User: I have a nanobody designed against a DUF2577 domain-containing protein from Bacillales. How does it sit on the target?

Target sequence: MNIFRETLTANLEEIVKINSYNTTILNVGPADIFVNFDETATVESLLIPPNMGRTFNFSDRLIKNVHVISDKETLVQIDGMR

Starting nanobody: QVQLVESGGGSAQPGGSLRLSCAVSGSISRILVMGWFRQAPGKQRELVARINIDENKINYADSVKGRFTISRDNGWNTVYLQSNSLKPEDSAVYYCNVRVELRSSGNQKKYWGQGTQVTVSS

Structure prediction before any mutation:
Amino acid sequence: MNIFRETLTANLEEIVKINSYNTTILNVGPADIFVNFDETATVESLLIPPNMGRTFNFSDRLIKNVHVISDKETLVQIDGMR
Amino acid sequence: QVQLVESGGGSAQPGGSLRLSCAVSGSISRILVMGWFRQAPGKQRELVARINIDENKINYADSVKGRFTISRDNGWNTVYLQSNSLKPEDSAVYYCNVRVELRSSGNQKKYWGQGTQVTVSS
Repeated sequence: MNIFRETLTANLEEIVKINSYNTTILNVGPADIFVNFDETATVESLLIPPNMGRTFNFSDRLIKNVHVISDKETLVQIDGMR
Repeated sequence: QVQLVESGGGSAQPGGSLRLSCAVSGSISRILVMGWFRQAPGKQRELVARINIDENKINYADSVKGRFTISRDNGWNTVYLQSNSLKPEDSAVYYCNVRVELRSSGNQKKYWGQGTQVTVSS
């Protein structure tokens, strides 16, 4: 298991290596995050609001990286099962 | 345990140069990201330069592009910031920042250096 749990820097994209067919992304908060998979994350990307977690399964595609950005500092947890 | 040893700060004249170093040691599987942030009094900490090693991606703050160069040593876990054409606006505490994969757990974790002062005379 590979866990990333860190506070994001405002307006700095993080590229978090997972190398997995699935990932769970938890936004602890307090700000919104925007996520993408193997592509740049922007404010137009998938939104995850504070206090929400989402699990993504890509049955036919290995995802190398989760890209994540926020306009404020916010604590996130990202993992991927192999 | 992961340790960061920063060096190379100090005073410079406008137009001068300094080279910052940060050496990373400890129980790590690999280093994923290395970089430098800075913070001047009364301001928020800001990115200066950063390298994502596996993705071969380098980011610079707009304010330092063309003047600062980030690099790393192939045989050692050391990142450098070559800071040329220094301006008074570059005066700040500079912090090394790394993201590593820990040997014990495989988890990714960020570490910050203690900071080194860079002062450029006005």

Model: The structures and binding outcomes here all come from computation, with no experimental measurement behind them. Numbering is sequential along each chain, rather than by an antibody scheme.

The nanobody's CDR3 runs along the target's N-terminal strand. Asn107 and Gln108 hydrogen-bond to the backbone of target Ile3, and Lys110 lies against target Glu6. Arg99 packs against target Phe4 and bonds to the backbone of target Ile15. Both Arg99 and Lys110 form salt bridges with target Glu14, as does Arg50 in CDR2. Also in CDR2, Asp54 and Glu55 pair with target Lys17, and Lys57 with target Glu13. Framework Phe37 and Arg50 rest on target Leu12.

User: Taking that as the baseline, how does binding shift, if at all, when I swap Asn52 to Asp and Asp54 to Pro?

Model: Predicted binding shifts downward. Asn52 only brushes target Ile15, while Asp54 pairs with target Lys17. The mutant cannot be placed reliably. Proline removes that charge and constrains the loop, but either swap could be responsible.

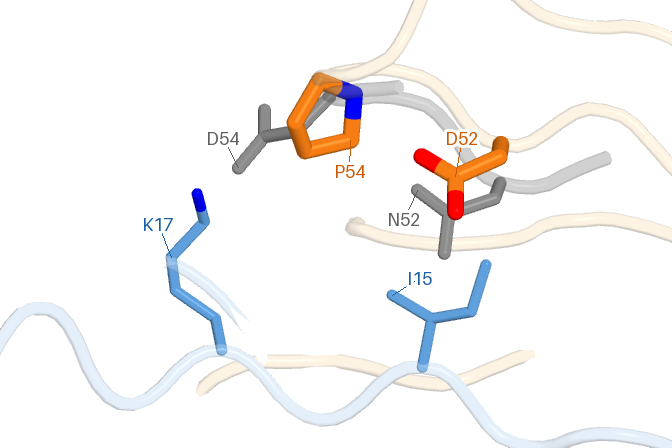
Asn52 to Asp and Asp54 to Pro near target Ile15 and Lys17, with old side chains gray, new ones orange and target residues blue. The close-ups each come from a single predicted structure, whose polar contacts are dashed; the text goes by what most predictions agree on, which may be fewer bonds.

User: Does Arg99 to Gln bring about stronger binding than the baseline?

Model: No, modelled binding weakens. Glutamine keeps the contacts with target Phe4 and Ile15 but cannot form the salt bridge to target Glu14. The bridges from binder Arg50 and Lys57 also disappear, suggesting that this position helps set how CDR2 sits.

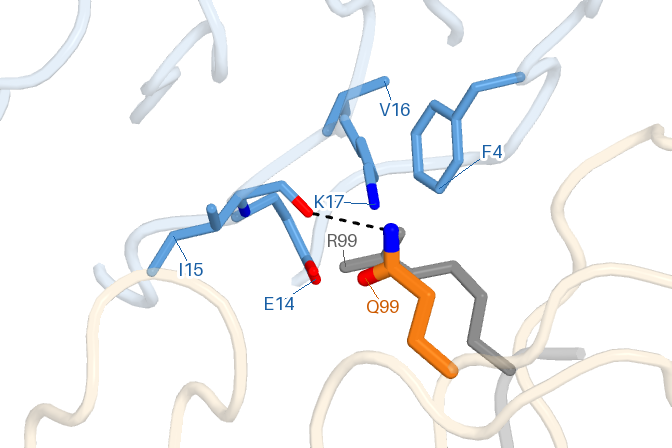
Arg99 to Gln with target Phe4, Glu14, Ile15, Val16 and Lys17.

User: I'm deciding whether to order Asn107 to Phe with Lys109 to Asn. Does it bind better or worse?

Model: Far worse, by prediction. Asn107 bonds to the backbone of target Ile3, whereas Lys109 hardly reaches target Glu6. No dependable binding arrangement emerges for the mutant. Phenylalanine's ring cannot make that hydrogen bond, a plausible cause, though the swaps are not separated.

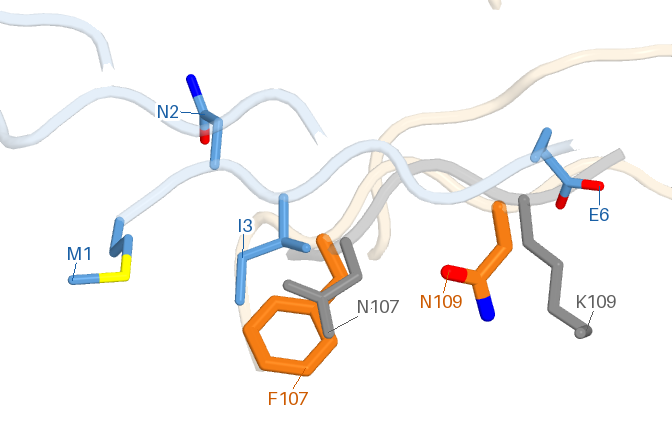
Asn107 to Phe and Lys109 to Asn with target Met1, Asn2, Ile3 and Glu6.

User: If the binder carried Asn107 to Asp and Lys109 to Arg, would binding get stronger?

Model: No, it is expected to weaken. Aspartate still packs against target Ile3 but loses the backbone bond, perhaps because it lacks asparagine's hydrogen-donating amide. Arg109 finds no lasting partner, and binder Gln108 loses its bond to target Asn2.

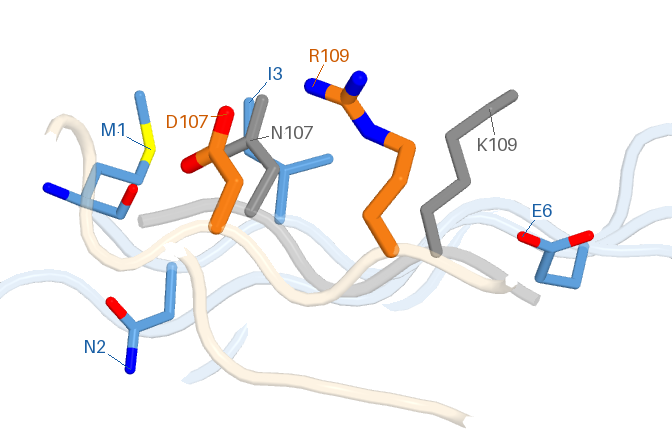
Asn107 to Asp and Lys109 to Arg with target Met1, Asn2, Ile3 and Glu6.

User: Suppose Asn107 to Gln were present alone. Would this be a poorer binder?

Model: Yes, a poorer one in the predictions. Glutamine keeps the amide but is one carbon longer, and it merely grazes target Ile3, without the hydrogen bond. Target Asn2 trades its bond with binder Gln108 for one with the backbone of Gly106. Reach appears to matter here as well as chemistry.

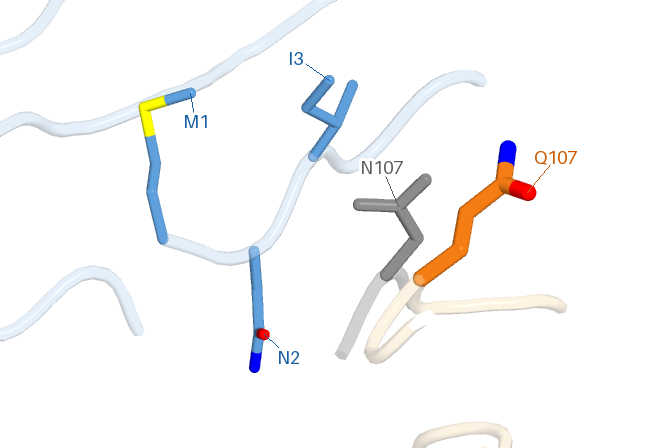
Asn107 to Gln beside target Met1, Asn2 and Ile3.

User: Can you tell me how binding shifts with Lys110 to Asn?

Model: Computed binding hardly shifts, so the baseline stands. Asparagine gives up the salt bridge to target Glu14 and the bond to target Thr7, but keeps the packing and backbone bond with target Glu6. The charge seems dispensable, perhaps because binder Arg50 and Arg99 already pair with that same Glu14.

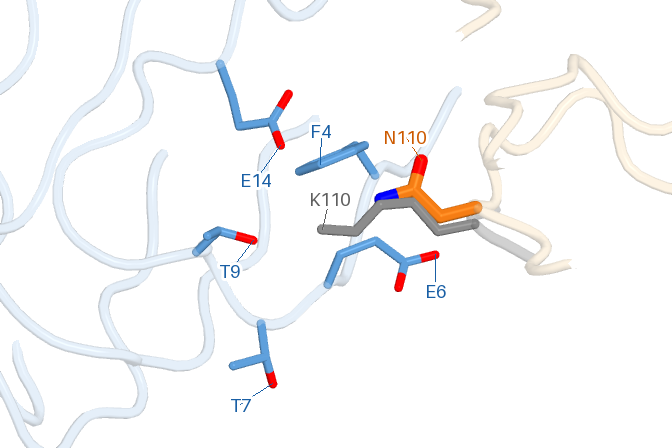
Lys110 to Asn with target Phe4, Glu6, Thr7, Thr9 and Glu14.

User: Do Asp54 to Lys and Arg99 to Gly together strengthen binding?

Model: No, predicted binding weakens sharply, and the mutant's placement is uncertain. Lysine puts a positive charge where aspartate pairs with target Lys17. Glycine removes the side chain that spans target Phe4, Glu14 and Ile15. Either could do harm.

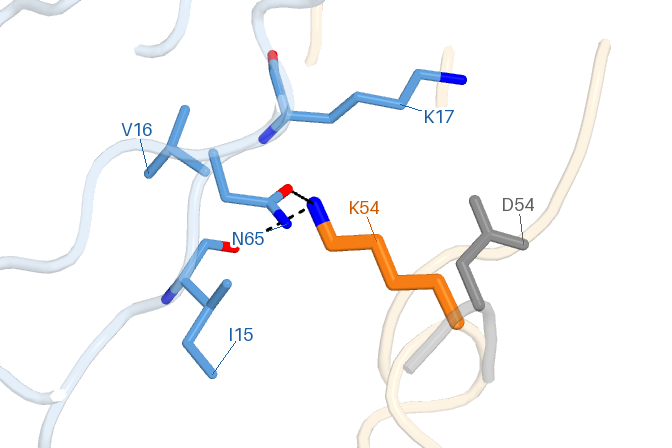
Asp54 to Lys near target Ile15, Val16, Lys17 and Asn65.

User: Before I order Arg99 to Lys, is it better or worse than the baseline?

Model: Worse; modelled binding drops. Lysine keeps arginine's contacts with target Phe4, Glu14 and Ile15. Yet the bridges from binder Arg50 and Lys57 vanish, as they do with glutamine, and a new one from Lys109 to target Glu6 does not compensate. Arginine's longer reach and broad tip may hold the surrounding interface in position.

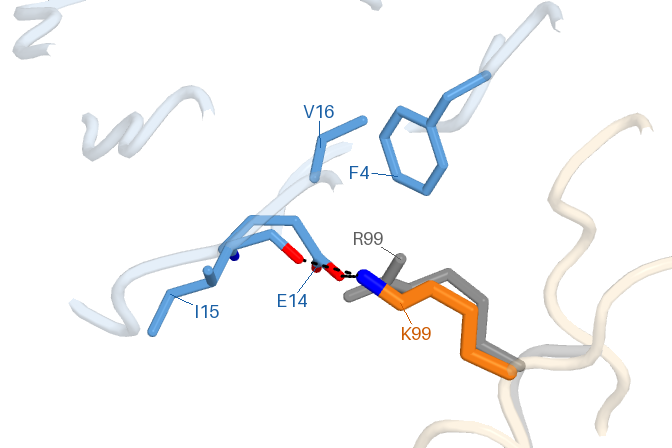
Arg99 to Lys with target Phe4, Glu14, Ile15 and Val16.

User: With Lys110 to Arg, would binding get stronger?

Model: No, it is predicted to stay about the same, and the swap is not kept. Arginine retains the contacts with target Glu6 and Glu14, losing the bond to target Thr7. Lysine, asparagine and arginine all hold target Glu6 through the binder's backbone, which may explain the tolerance.

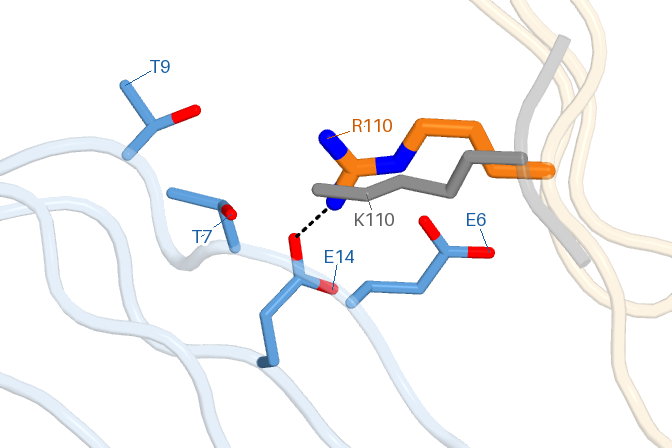
Lys110 to Arg with target Glu6, Thr7, Thr9 and Glu14.

User: Suppose I combine Arg30 to Ile with Asn107 to Arg. Is that a poorer binder?

Model: Yes, it is computed to be poorer. Position 30, in CDR1, only skims target Lys17 with either residue. Arg107 loses the hold on target Ile3 and comes close to target Arg5, where the like charges probably repel. That makes it the likelier cause.

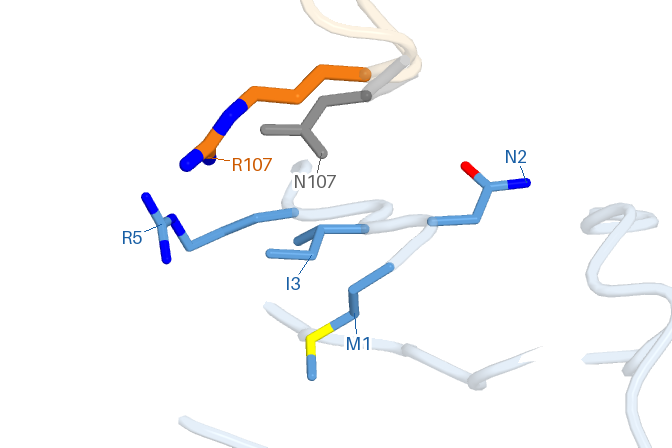
Asn107 to Arg near target Met1, Asn2, Ile3 and Arg5.

User: Which way does binding shift with Arg50 to Leu and Lys109 to Asn?

Model: Steeply downward in the predictions, with no trustworthy fit to the target. Arg50 packs against target Leu12 and pairs with target Glu14; leucine could offer packing but no charge. Lys109 makes little contact, though its swap to asparagine appears in another very poor mutant and cannot be cleared.

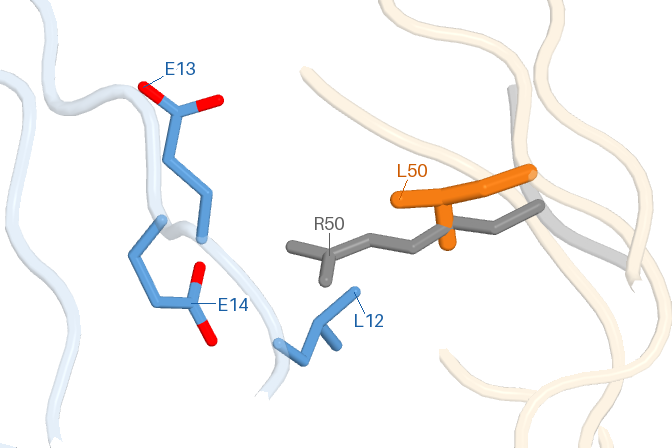
Arg50 to Leu with target Leu12, Glu13 and Glu14.

User: Does Lys57 to Ile with Lys110 to Met bring about stronger binding?

Model: Yes, stronger binding is predicted, and this mutant becomes the baseline. Ile57 gives up the salt bridge to target Glu13 and lightly touches target Ile15. Met110 keeps the packing and backbone bond with target Glu6, but loses target Thr7 and Glu14. These contacts do not explain the gain. Uncharged side chains may be easier to shield from water here, but neither swap can take the credit alone.

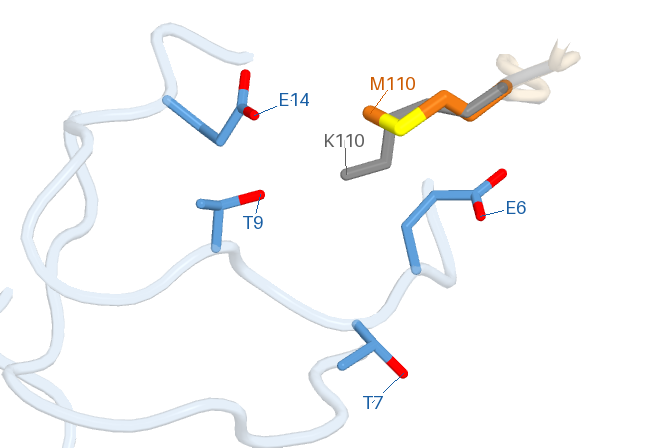
Lys110 to Met with target Glu6, Thr7, Thr9 and Glu14.

User: I'm weighing Arg30 to Ile with Asp54 to Asn. Better or worse than this new baseline?

Model: Neither; expected binding is about the same, so the baseline stays. Ile30 has no steady contact, and Asn54 only brushes target Lys17 and Asn65. Target Lys17 loses its bridges to binder positions 54 and 55 but gains one to binder Glu101, which may offset the loss.

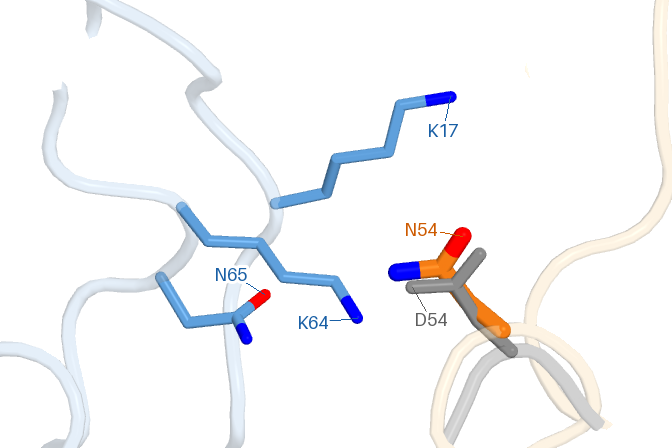
Asp54 to Asn near target Lys17, Lys64 and Asn65.

User: If this baseline carried Asn107 to Gln, would binding get stronger?

Model: No, modelled binding weakens here too. Glutamine makes only glancing contact with target Asn2 and Ile3, and asparagine's bond to the target backbone is gone. The longer side chain seems no better suited in this background.

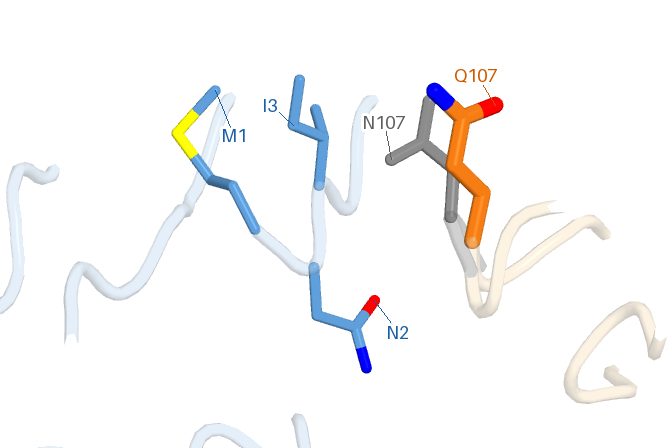
Asn107 to Gln alongside target Met1, Asn2 and Ile3.

User: Suppose Asn52 to Ser and Asn107 to Ser were both present. Would it bind more poorly?

Model: Yes, far more poorly by prediction, and no convincing complex emerges. Asn52 has little contact to lose at target Ile15, while Ser107 may be too short to reproduce asparagine's hold on target Ile3. The two effects cannot be separated.

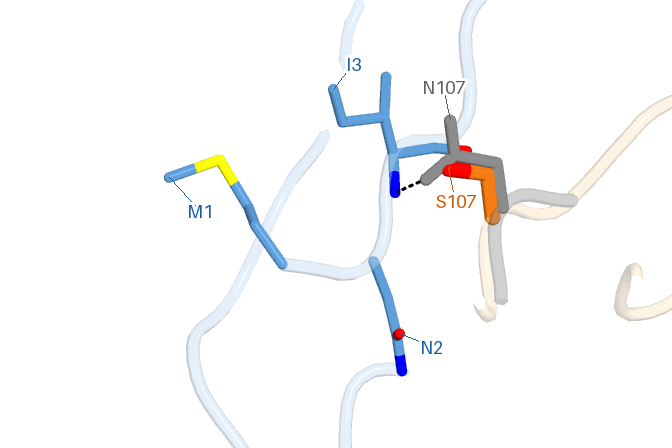
Asn107 to Ser with target Met1, Asn2 and Ile3.

User: How does binding shift with Glu101 to Gln plus Asn107 to Gln?

Model: Computed binding shifts downward. Position 101 goes from brushing target Asn2 to hydrogen-bonding with it. Gln107 packs against target Ile3 but again lacks the backbone bond, and the new contact apparently cannot make up for that.

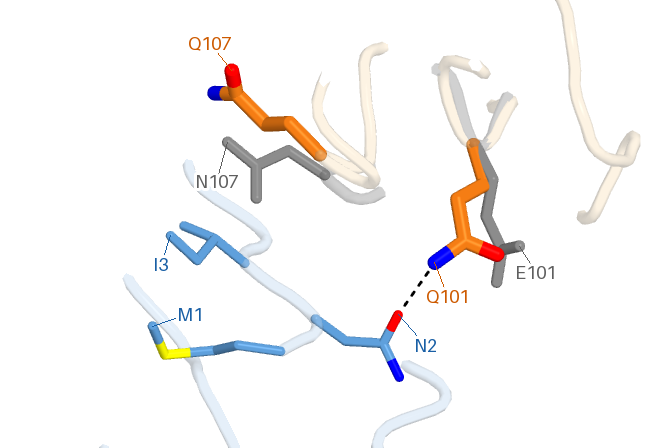
Glu101 to Gln and Asn107 to Gln with target Met1, Asn2 and Ile3.

User: Does Asn52 to Tyr bring about stronger binding than the baseline?

Model: Yes, much stronger binding is predicted, and this becomes the baseline. Where asparagine hardly reaches target Ile15, tyrosine packs against it and hydrogen-bonds to both its backbone and target Glu14. Binder Glu55 also settles against target Asn65. A large ring with a polar tip seems to suit this spot, where a hydrophobic side chain lies next to an acidic one.

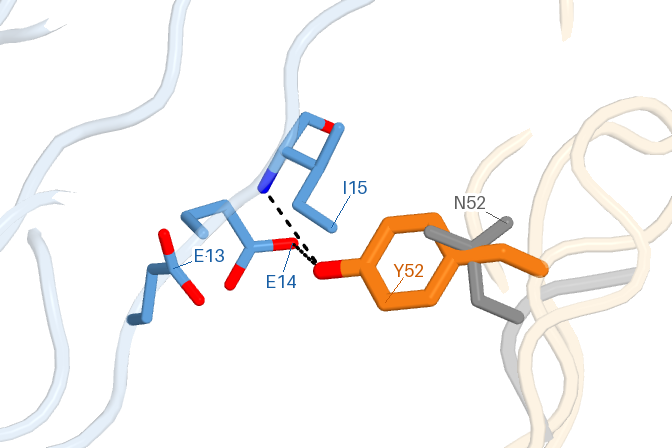
Asn52 to Tyr with target Glu13, Glu14 and Ile15.

User: Would Arg30 to Asn with Tyr52 to Arg be a better or worse one to order?

Model: Far worse; predicted binding drops heavily. Arg52 still packs against target Ile15, but trades tyrosine's hydrogen bonds for one to target Asn65. In this baseline Arg30 packs against target Lys17, which Asn30 scarcely touches. Binder Leu32, Asp54 and Glu55 also lose contacts with that lysine. Losing tyrosine probably matters, though both swaps may contribute.

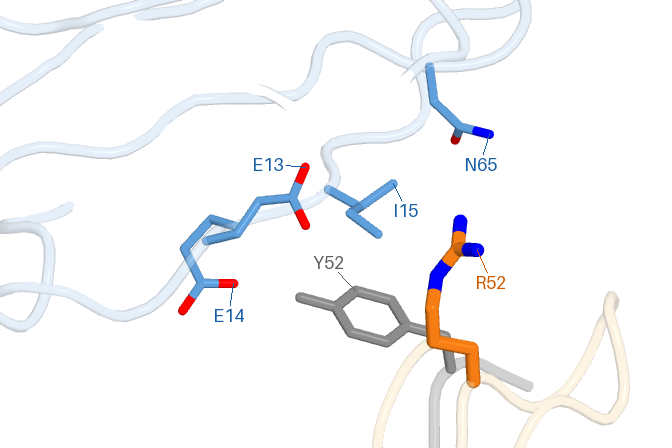
Tyr52 to Arg with target Glu13, Glu14, Ile15 and Asn65.

User: Which design is best overall?

Model: The one carrying Asn52 to Tyr, Lys57 to Ile and Lys110 to Met. It is predicted to bind far better than the start, with a confidently modelled interface.

Final nanobody: QVQLVESGGGSAQPGGSLRLSCAVSGSISRILVMGWFRQAPGKQRELVARIYIDENIINYADSVKGRFTISRDNGWNTVYLQSNSLKPEDSAVYYCNVRVELRSSGNQKMYWGQGTQVTVSS

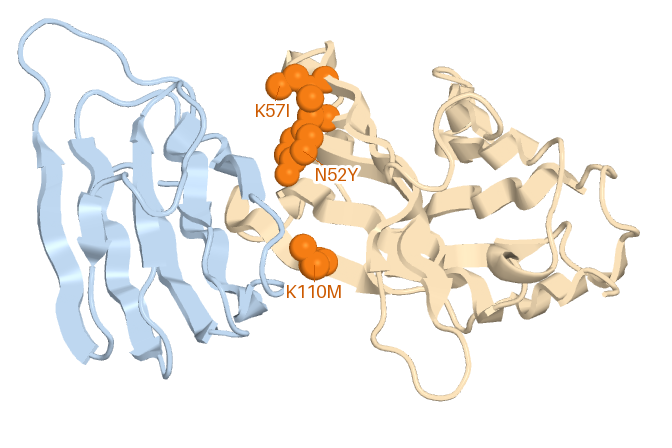
The whole final complex, with the target pale blue, the binder pale orange and the side chains that differ from the start as orange spheres.

User: What does this target want from a binder?

Model: The predictions favor a CDR3 that hydrogen-bonds along the target's N-terminal strand, with the short amide of Asn107 and neighboring Gln108 holding target Ile3. Around target Glu14 and Ile15, they favor arginine at binder position 99 and tyrosine at 52, each combining packing with polar bonds. Arg50 looks worth keeping for target Leu12 and Glu14, though it is never swapped alone.

Target Lys17 appears to want an acidic partner, which Asp54, Glu55 or Glu101 can supply. Binder position 110 tolerates varied side chains while its backbone holds target Glu6, and uncharged Ile57 and Met110 are favored as a pair.

The predictions argue against replacing Asn107 or Arg99, even with close relatives, and against giving up Tyr52. More tentatively, they discourage placing positive charge directly against target Arg5 or Lys17.